Designing a minibinder against an antirestriction protein

The binder covered a mostly helical surface of an antirestriction protein from Pseudomonadota, where exposed nonpolar side chains lay among charged ones and loops formed the edges. Structures and outcomes alike were computed, not measured, with each effect on binding predicted by evaluating a modelled interface.

Target sequence: MNTERIEARIVPEDARLSILPRHFGQKMQIVEDRIYDFMRMFSSTYQGGWWQFYELSNGGFYMSPPEAVYDVSIPGNGFSGQMSADAAGITVCLFTFSHLSFEYPDAMWVEHFYWLGSFAGDHAEASLIFEAID

Starting binder, 85 residues: MLTAKEIFELAYEDAKKRGDERLVKILEEKGASLFSDDGDEEDLYARLNRRLDEMLEEQGETEETFDEMVIIRAVREIIRRRRAQ

A model of the two together, with the target as the first chain:
């Protein structure tokens, strides 16, 4: 069976503690906390909660917040719009990988940005996601 | 609302159930000193988040720092799971 699409798989609860160090090593906690920080900065409707973790078949990772829809506003590029949880999660993860690539240069940030960006290209809200990260 | 000691016990039992031998060993050797004489789980959660922030600001990665981060993440996960229920 040949698979050409990038699939997302939910990380089961008993793997949540191991999945971040596997992808990000010693930076595991800064990645997670920075993702939450960007979500707080970009959405006034975000009130925390239990995020879902995902692994991508191409090697990528992302997380999504628990509510169905969020109002997202990004002052730096003027983006304002409503996004699904999935799209908002992808967006803040892409911001995180981009931001950390400048703060802690390492090839893994560029790899994760590229893997997630490739997945986002096939997403139903791709136009919205790419507008948000522009 | 649970005490910090009760949260530690939940984290320990969870690690045992998952077969996480490394975490079990770390919790047995180092866990009690990190959770002695603490308030409730809300006080613990705030303290754990502050400690993680401090660790992220520190330079150098050591086995001791990694072990502490692993414990803190495991205990924090228990609290976060409880909040989600």
């Amino acid at each position: 069976m040949n698979t050409e699409r990038i699939e997302a798989r939910i990380v089961p609860e008993d793997a949540r503690l191991s999945i971040l160090p596997r992808h990000f090593g010693q930076k595991m906690q800064i990645v997670e906390d920075r993702i939450y920080d960007f979500m707080r900065m970009f959405s006034s409707t975000y009130q925390g909660g239990w995020w879902q973790f995902y692994e991508l078949s191409n090697g990528g990772f992302y997380m999504s917040p628990p509510e169905a829809v969020y109002d997202v506003s990004i002052p730096g590029n003027g983006f304002s719009g409503q996004m699904s949880a999935d799209a908002a999660g992808i967006t803040v993860c892409l911001f995180t990988f981009s931001h950390l690539s400048f703060e802690y240069p390492d090839a893994m940030w560029v790899e994760h940005f590229y893997w997630l960006g490739s997945f986002a290209g096939d997403h139903a809200e791709a136009s919205l996601i790419f507008e948000a990260i522009d | 609302m649970l005490t910090a000691k009760e949260i530690f016990e939940l984290a320990y039992e969870d690690a045992k159930k998952r077969g996480d031998e490394r975490l079990v060993k770390i919790l047995e050797e180092k866990g009690a000193s990190l959770f002695s004489d603490d308030g409730d789980e809300e006080d613990l959660y705030a303290r754990l988040n502050r400690r993680l922030d401090e660790m992220l600001e520190e330079q150098g990665e050591t086995e001791e720092t990694f072990d502490e981060m692993v414990i803190i993440r495991a205990v924090r996960e228990i609290i976060r799971r409880r909040r989600a229920q």

On the target, L17 and M28 offered nonpolar surface, with Q26, K27 and Q29 close by. Charges came from E13, D14, R16, E32 and D33, and aromatic rings from Y36 and W50. The binder met this surface mainly with helix 4, helped by helix 3, the loop between them and helix 1. Each step made substitutions in the current lead, initially the starting binder, and was compared with it.

1. E61H with A74K was predicted to bind far worse. The binder's loop residue E61 had formed a salt bridge with target K27, while A74 in helix 4 grazed target L17. Histidine removed the negative charge and lysine put a long, charged chain beside a nonpolar one. Either could have hurt, but the model gave no reliable pose to inspect.

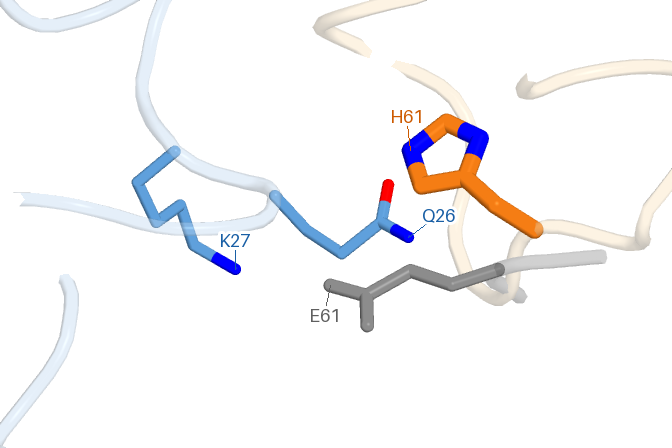
E61H overlaid on the earlier pose near target Q26 and K27, with the old side chain gray, the new one orange and target residues blue. These views use one predicted model apiece and draw its polar contacts as dashes; a bond that most other predictions lack is treated as absent in the text.

2. M69F and E77Q, both in helix 4, brought a large predicted loss. Binder M69 had rested against target M28 and Q29, and binder E77 had paired with target R16 while touching L17 and W50. The variant could not be placed with confidence, and the effects of a rigid ring and a missing charge could not be separated.

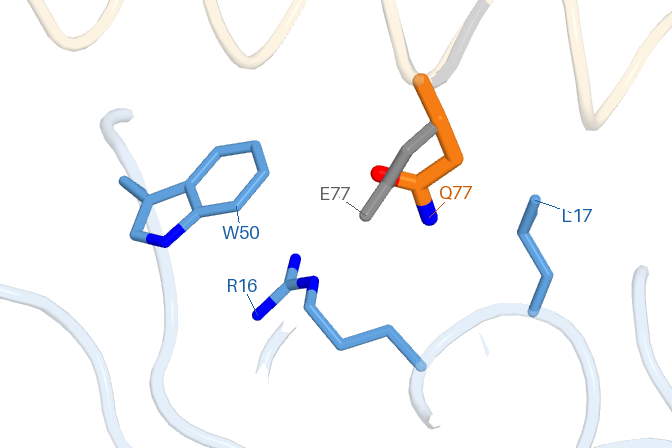
E77Q overlaid on the earlier pose, with target R16, L17 and W50.

3. With F66L and R73W, predicted affinity decreased sharply. In helix 4, F66 had covered target Q26 and M28. Binder R73 had hydrogen-bonded to target Q29 and the L17 backbone and formed a salt bridge with E32, a polar network that tryptophan could hardly reproduce. No dependable pose emerged, and the smaller side chain at 66 may also have contributed.

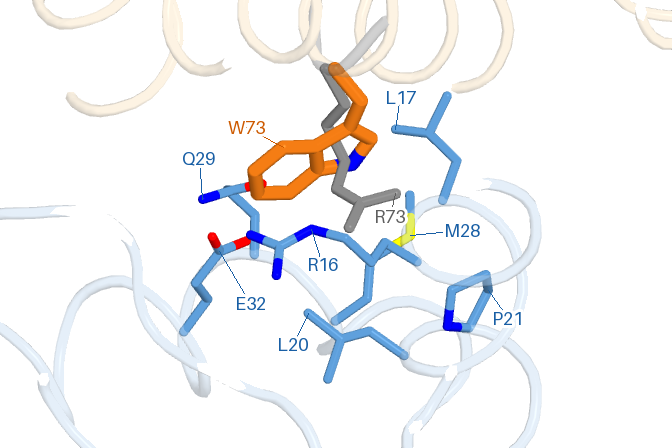
R73W overlaid on the earlier pose, with target L17, M28, Q29 and E32.

4. M69A left predicted binding about the same, and the current lead was kept. Where methionine had lain against target M28 and Q29, alanine only brushed M28, while binder R81 gained contact with target E13. In this arrangement, the long side chain appeared dispensable.

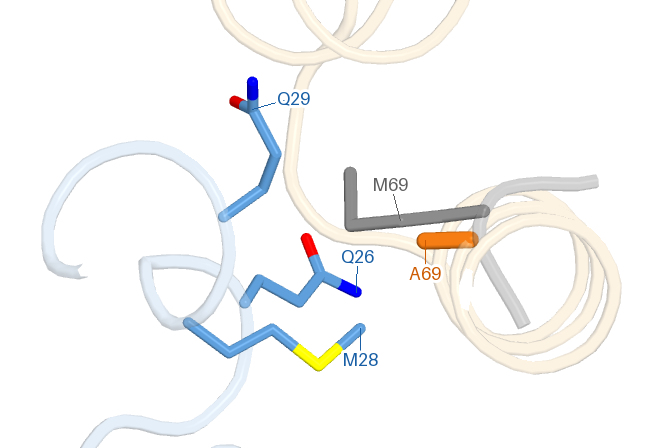
M69A beside target Q26, M28 and Q29.

5. E77Q alone was predicted to destabilize the complex severely. Glutamine kept roughly the shape of glutamate but lacked the charge for a salt bridge with target R16, and the binder's position became uncertain. This suggested that the charge mattered, and that its loss could have been enough to explain step 2.

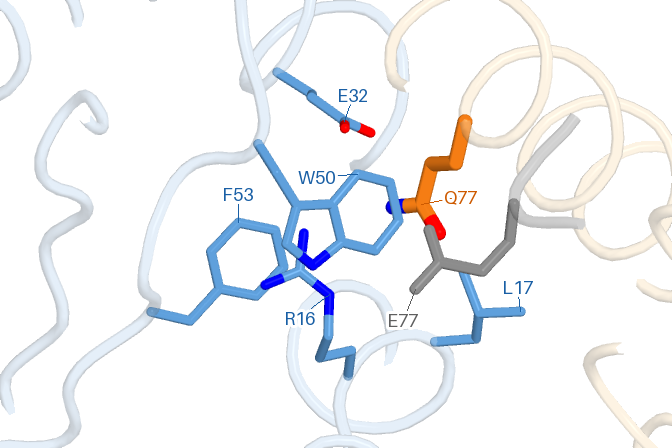
E77Q with target R16, L17, E32, W50 and F53.

6. F66Y with E77I made the binder much less likely to bind, by the model, which found no convincing pose. Tyrosine added a hydroxyl to the ring that had covered target Q26 and M28. Isoleucine might have suited target L17 and W50 but could not pair with R16. The result agreed with step 5, though it did not isolate either substitution.

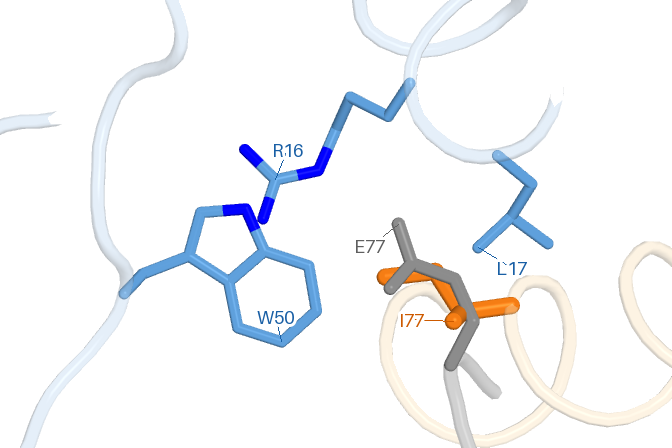
E77I with target R16, L17 and W50.

7. T65S and R76W in helix 4 gave a predicted gain, and the variant became the current lead. Binder position 65 made no steady target contact before or after. At 76, a salt bridge with target D33 gave way to a broad ring lying against Q29. The pose shifted: binder L52 reached target M28, and binder M55 and L56 reached Q26, while the E61 bridge to target K27 was among the contacts lost. New packing may have outweighed the lost charge pairs, but neither substitution could be credited alone.

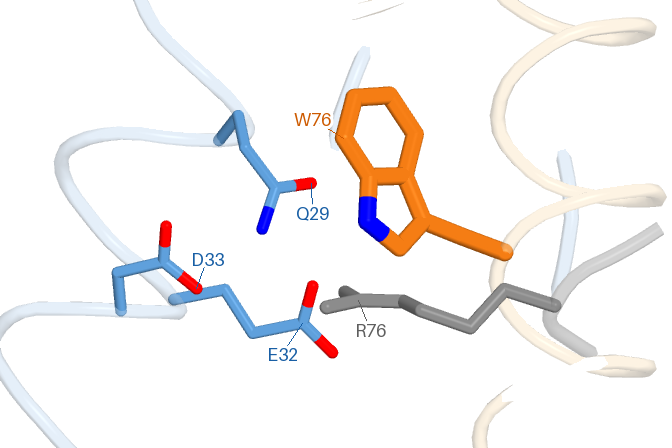
R76W with target Q29, E32 and D33.

8. M55T with M69F was predicted to bind worse. Threonine in helix 3 lost the contact that methionine had made with target Q26, whereas F69 touched the same target residues as M69 now did: P21, G25, Q26 and M28. Binder L52 also came away from target M28 and Q29. A looser helix 3 was a plausible cause, despite a new hydrogen bond from binder Y45 to target Q29.

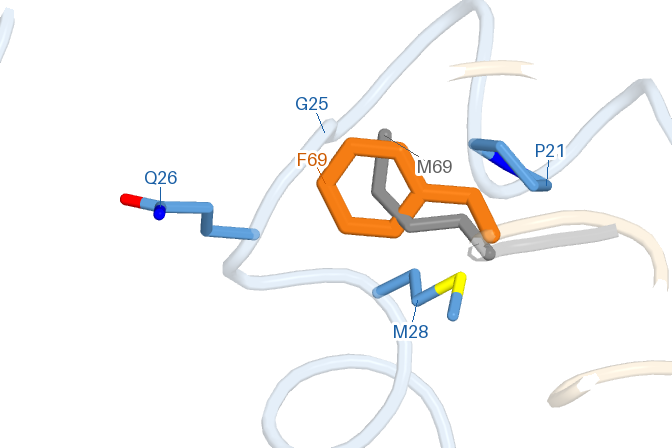
M69F with target P21, G25, Q26 and M28.

9. M69A, made in the current lead, caused a large predicted loss and left no trustworthy pose. Since the shift in step 7, methionine had spanned target P21, G25, Q26 and M28, a patch that a methyl group could not cover. The substitution tolerated in step 4 had probably become costly because the binder now relied more on this side chain.

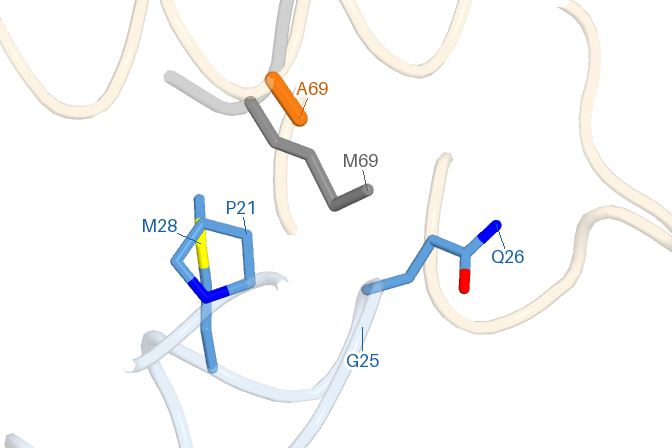
M69A overlaid on the earlier pose, with target P21, G25, Q26 and M28.

10. Predicted affinity decreased steeply with E77R. The substitution replaced the partner of target R16 with another positive charge, and the model could not settle on a placement. Every replacement tried at 77 had removed the acid and fared badly, pointing to the salt bridge as the likely requirement.

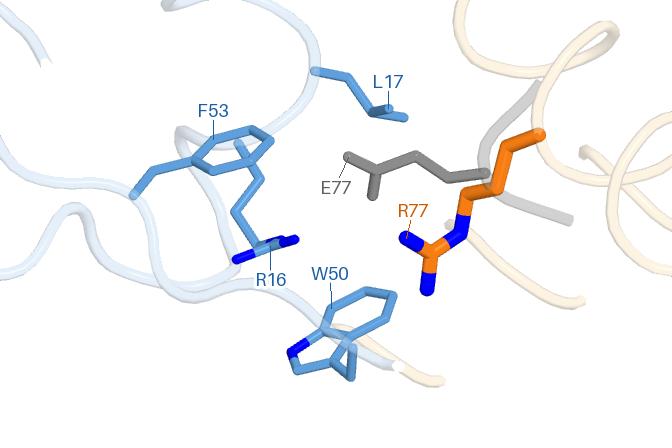
E77R with target R16, L17, W50 and F53.

11. R73Y was predicted to stabilize the complex and was carried forward in the current lead. Like arginine, tyrosine lay against target L17, L20, P21 and M28, but it reached E32 through a hydrogen bond instead of a salt bridge. A flat ring probably suited this nonpolar patch better, with the hydroxyl still serving the acid at its edge. The tryptophan in step 3 had lacked that hydroxyl, although it also came with another substitution and an earlier lead.

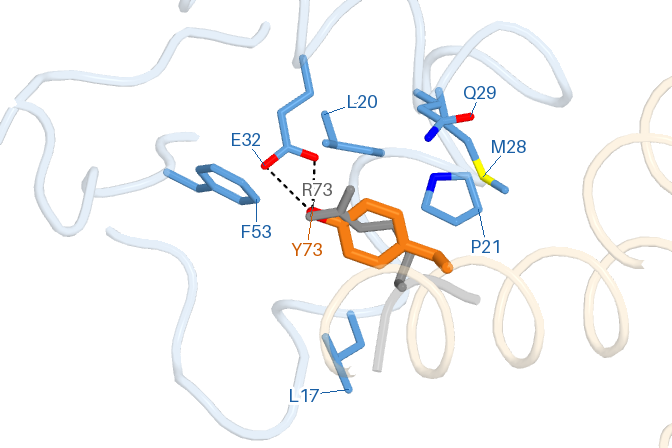
R73Y with target L17, L20, P21, M28 and E32.

12. A74Y was predicted to bind far worse, with no credible pose. Binder A74 had made only glancing contact with target L17, yet this did not mean there was room for a ring. Together with the lysine in step 1, the result suggested a tight spot that needed a small side chain.

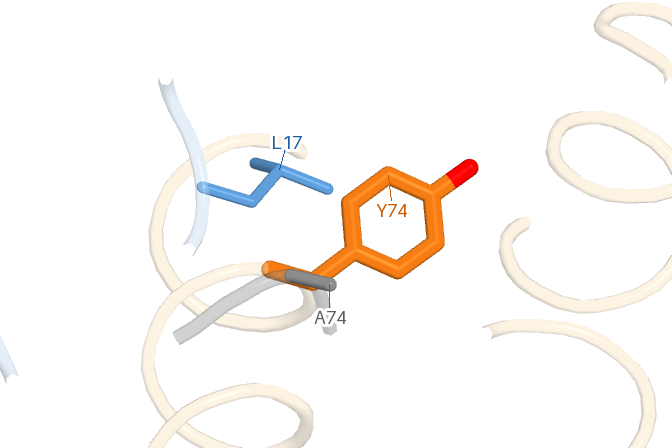
A74Y beside target L17.

13. L56D with M69A was predicted to destabilize the complex greatly. Binder L56 in helix 3 had leaned on target Q26, and M69 on G25, Q26 and M28. Both substitutions withdrew nonpolar surface from the same region, and the pose became unreliable. M69A had already been costly alone in step 9, so the aspartate's share was unclear.

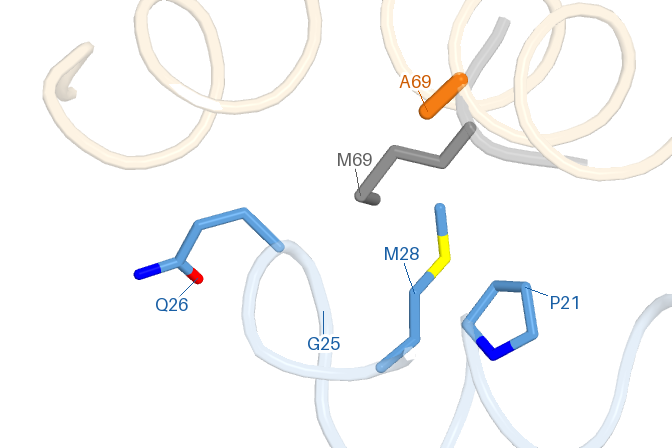
M69A overlaid on the earlier pose, with target P21, G25, Q26 and M28.

14. M69A, W76R and R81K together were far less likely to bind, by the model. The variant gave up both the methionine over target M28 and the tryptophan against Q29, while binder R81 had held no steady target contact. With no firm pose to examine, lost packing was the likeliest explanation, and little could be learned about the lysine.

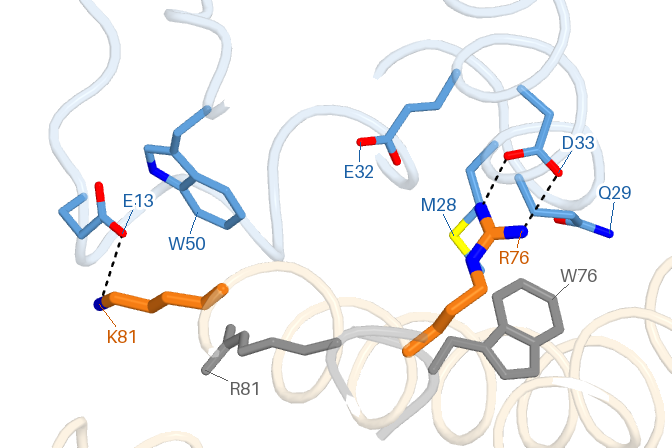
W76R and R81K with target E13, Q29, E32, D33 and W50.

15. F66R produced a large predicted loss. Near the start of helix 4, the binder's phenylalanine had rested on target P21 and R22. Arginine removed a ring well suited to proline and brought a positive charge toward R22. Either effect could explain why the model no longer placed the binder confidently.

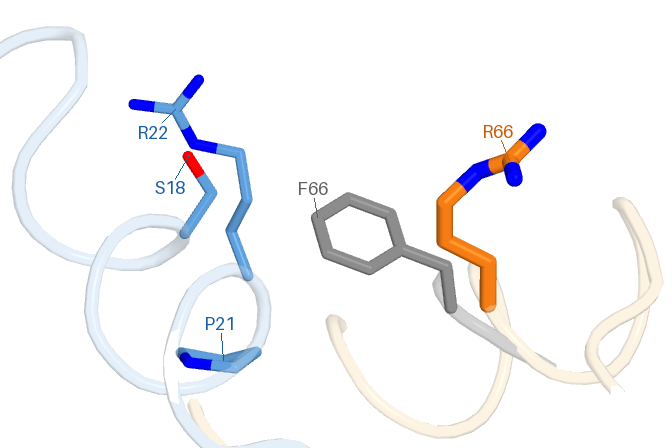
F66R overlaid on the earlier pose, with target S18, P21 and R22.

16. Predicted affinity decreased greatly with L52F, Y73H and R80E, and the pose was left in doubt. Phenylalanine added bulk where binder L52 had met target Q26 and M28, and histidine offered a shorter reach than the tyrosine bonded to target E32. Glutamate at 80 turned salt bridges with target E32 and D33 into potential repulsion. Any of the three could have been responsible.

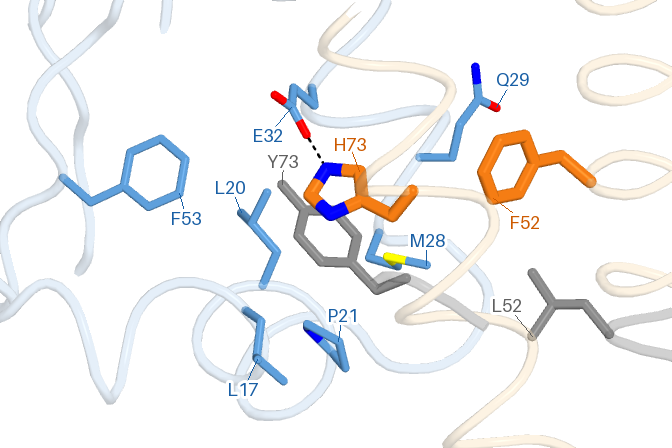
Y73H and L52F with target L17, L20, P21, M28, Q29 and E32.

17. V70Y, I72Q and R81K, all in helix 4, were predicted to bind better and became part of the current lead. Binder V70 had touched target S18 and P21, whereas tyrosine covered L17, P21 and M28. Position 72 traded contact with target M28 for a hydrogen bond to Q29. Lysine at 81, where arginine had lacked a steady partner, formed a salt bridge with target E13 and lay against W50. The pose shifted, bringing binder L52 and L56 onto target I30. Each new side chain looked chemically well matched, but the gain belonged to the set.

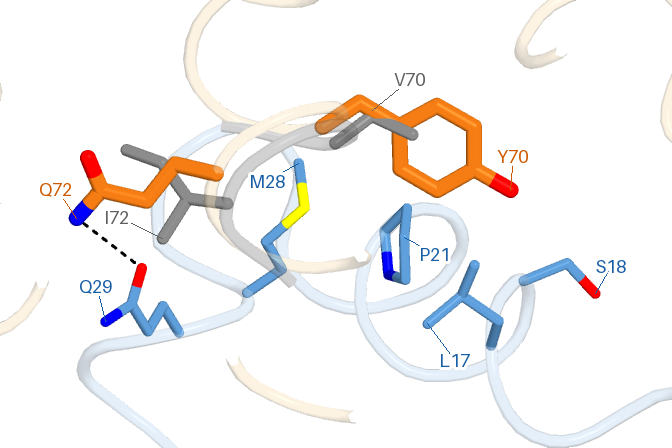
V70Y and I72Q, with the old binder laid onto the new pose, near target L17, P21, M28 and Q29.

18. M55L with L56D was predicted to bind far worse. Binder position 55 had no steady target contact in either form. Binder L56 had nestled against target K27, I30 and Y104, but aspartate touched only Q26 and formed no salt bridge with K27. Binder L52 also lost target Q29 and I30, and binder S65 lost its hydrogen bond to Q26. Most likely the short, charged side chain loosened helix 3, though it was never tested alone.

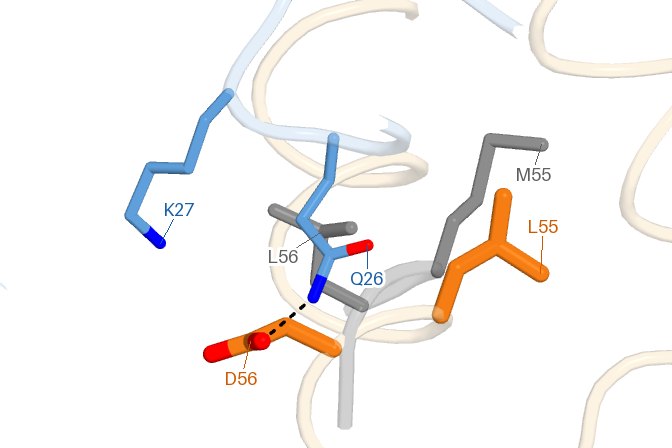
L56D and M55L, with the old binder laid onto the new pose, near target Q26 and K27.

The best design came from step 17 and carried T65S, V70Y, I72Q, R73Y, R76W and R81K. It was predicted to bind far better than the starting binder, with a confidently modelled interface.

Final binder: MLTAKEIFELAYEDAKKRGDERLVKILEEKGASLFSDDGDEEDLYARLNRRLDEMLEEQGETEESFDEMYIQYAVWEIIRKRRAQ

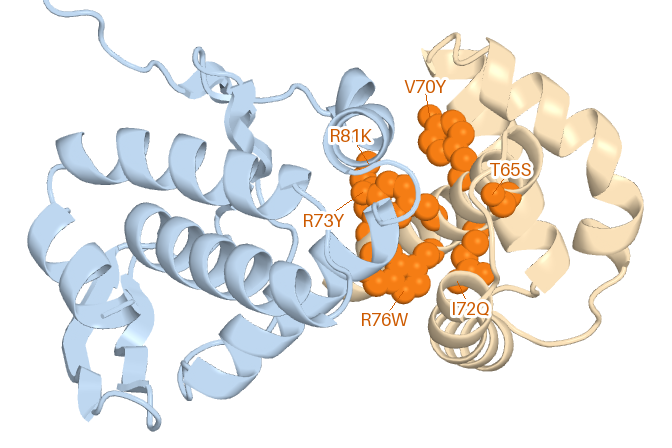
The whole final complex, with the target pale blue, the binder pale orange and side chains that differ from the start as orange spheres.

The predictions favored nonpolar and aromatic cover over target L17, P21 and M28, supplied by binder F66, M69, Y70 and Y73, with the Y73 hydroxyl reaching target E32. They also favored an acid at binder 77 facing target R16 and a small residue at 74. With support only from combined substitutions, they favored leucines at binder 52 and 56 against target I30, tryptophan at 76 and glutamine at 72 beside target Q29, and lysine at 81 near target E13. The changes to avoid, by the model, were removing or reversing the charge at 77, adding bulk at 74, placing arginine at 66 or probably aspartate at 56, and shortening M69 once the pose depended on it.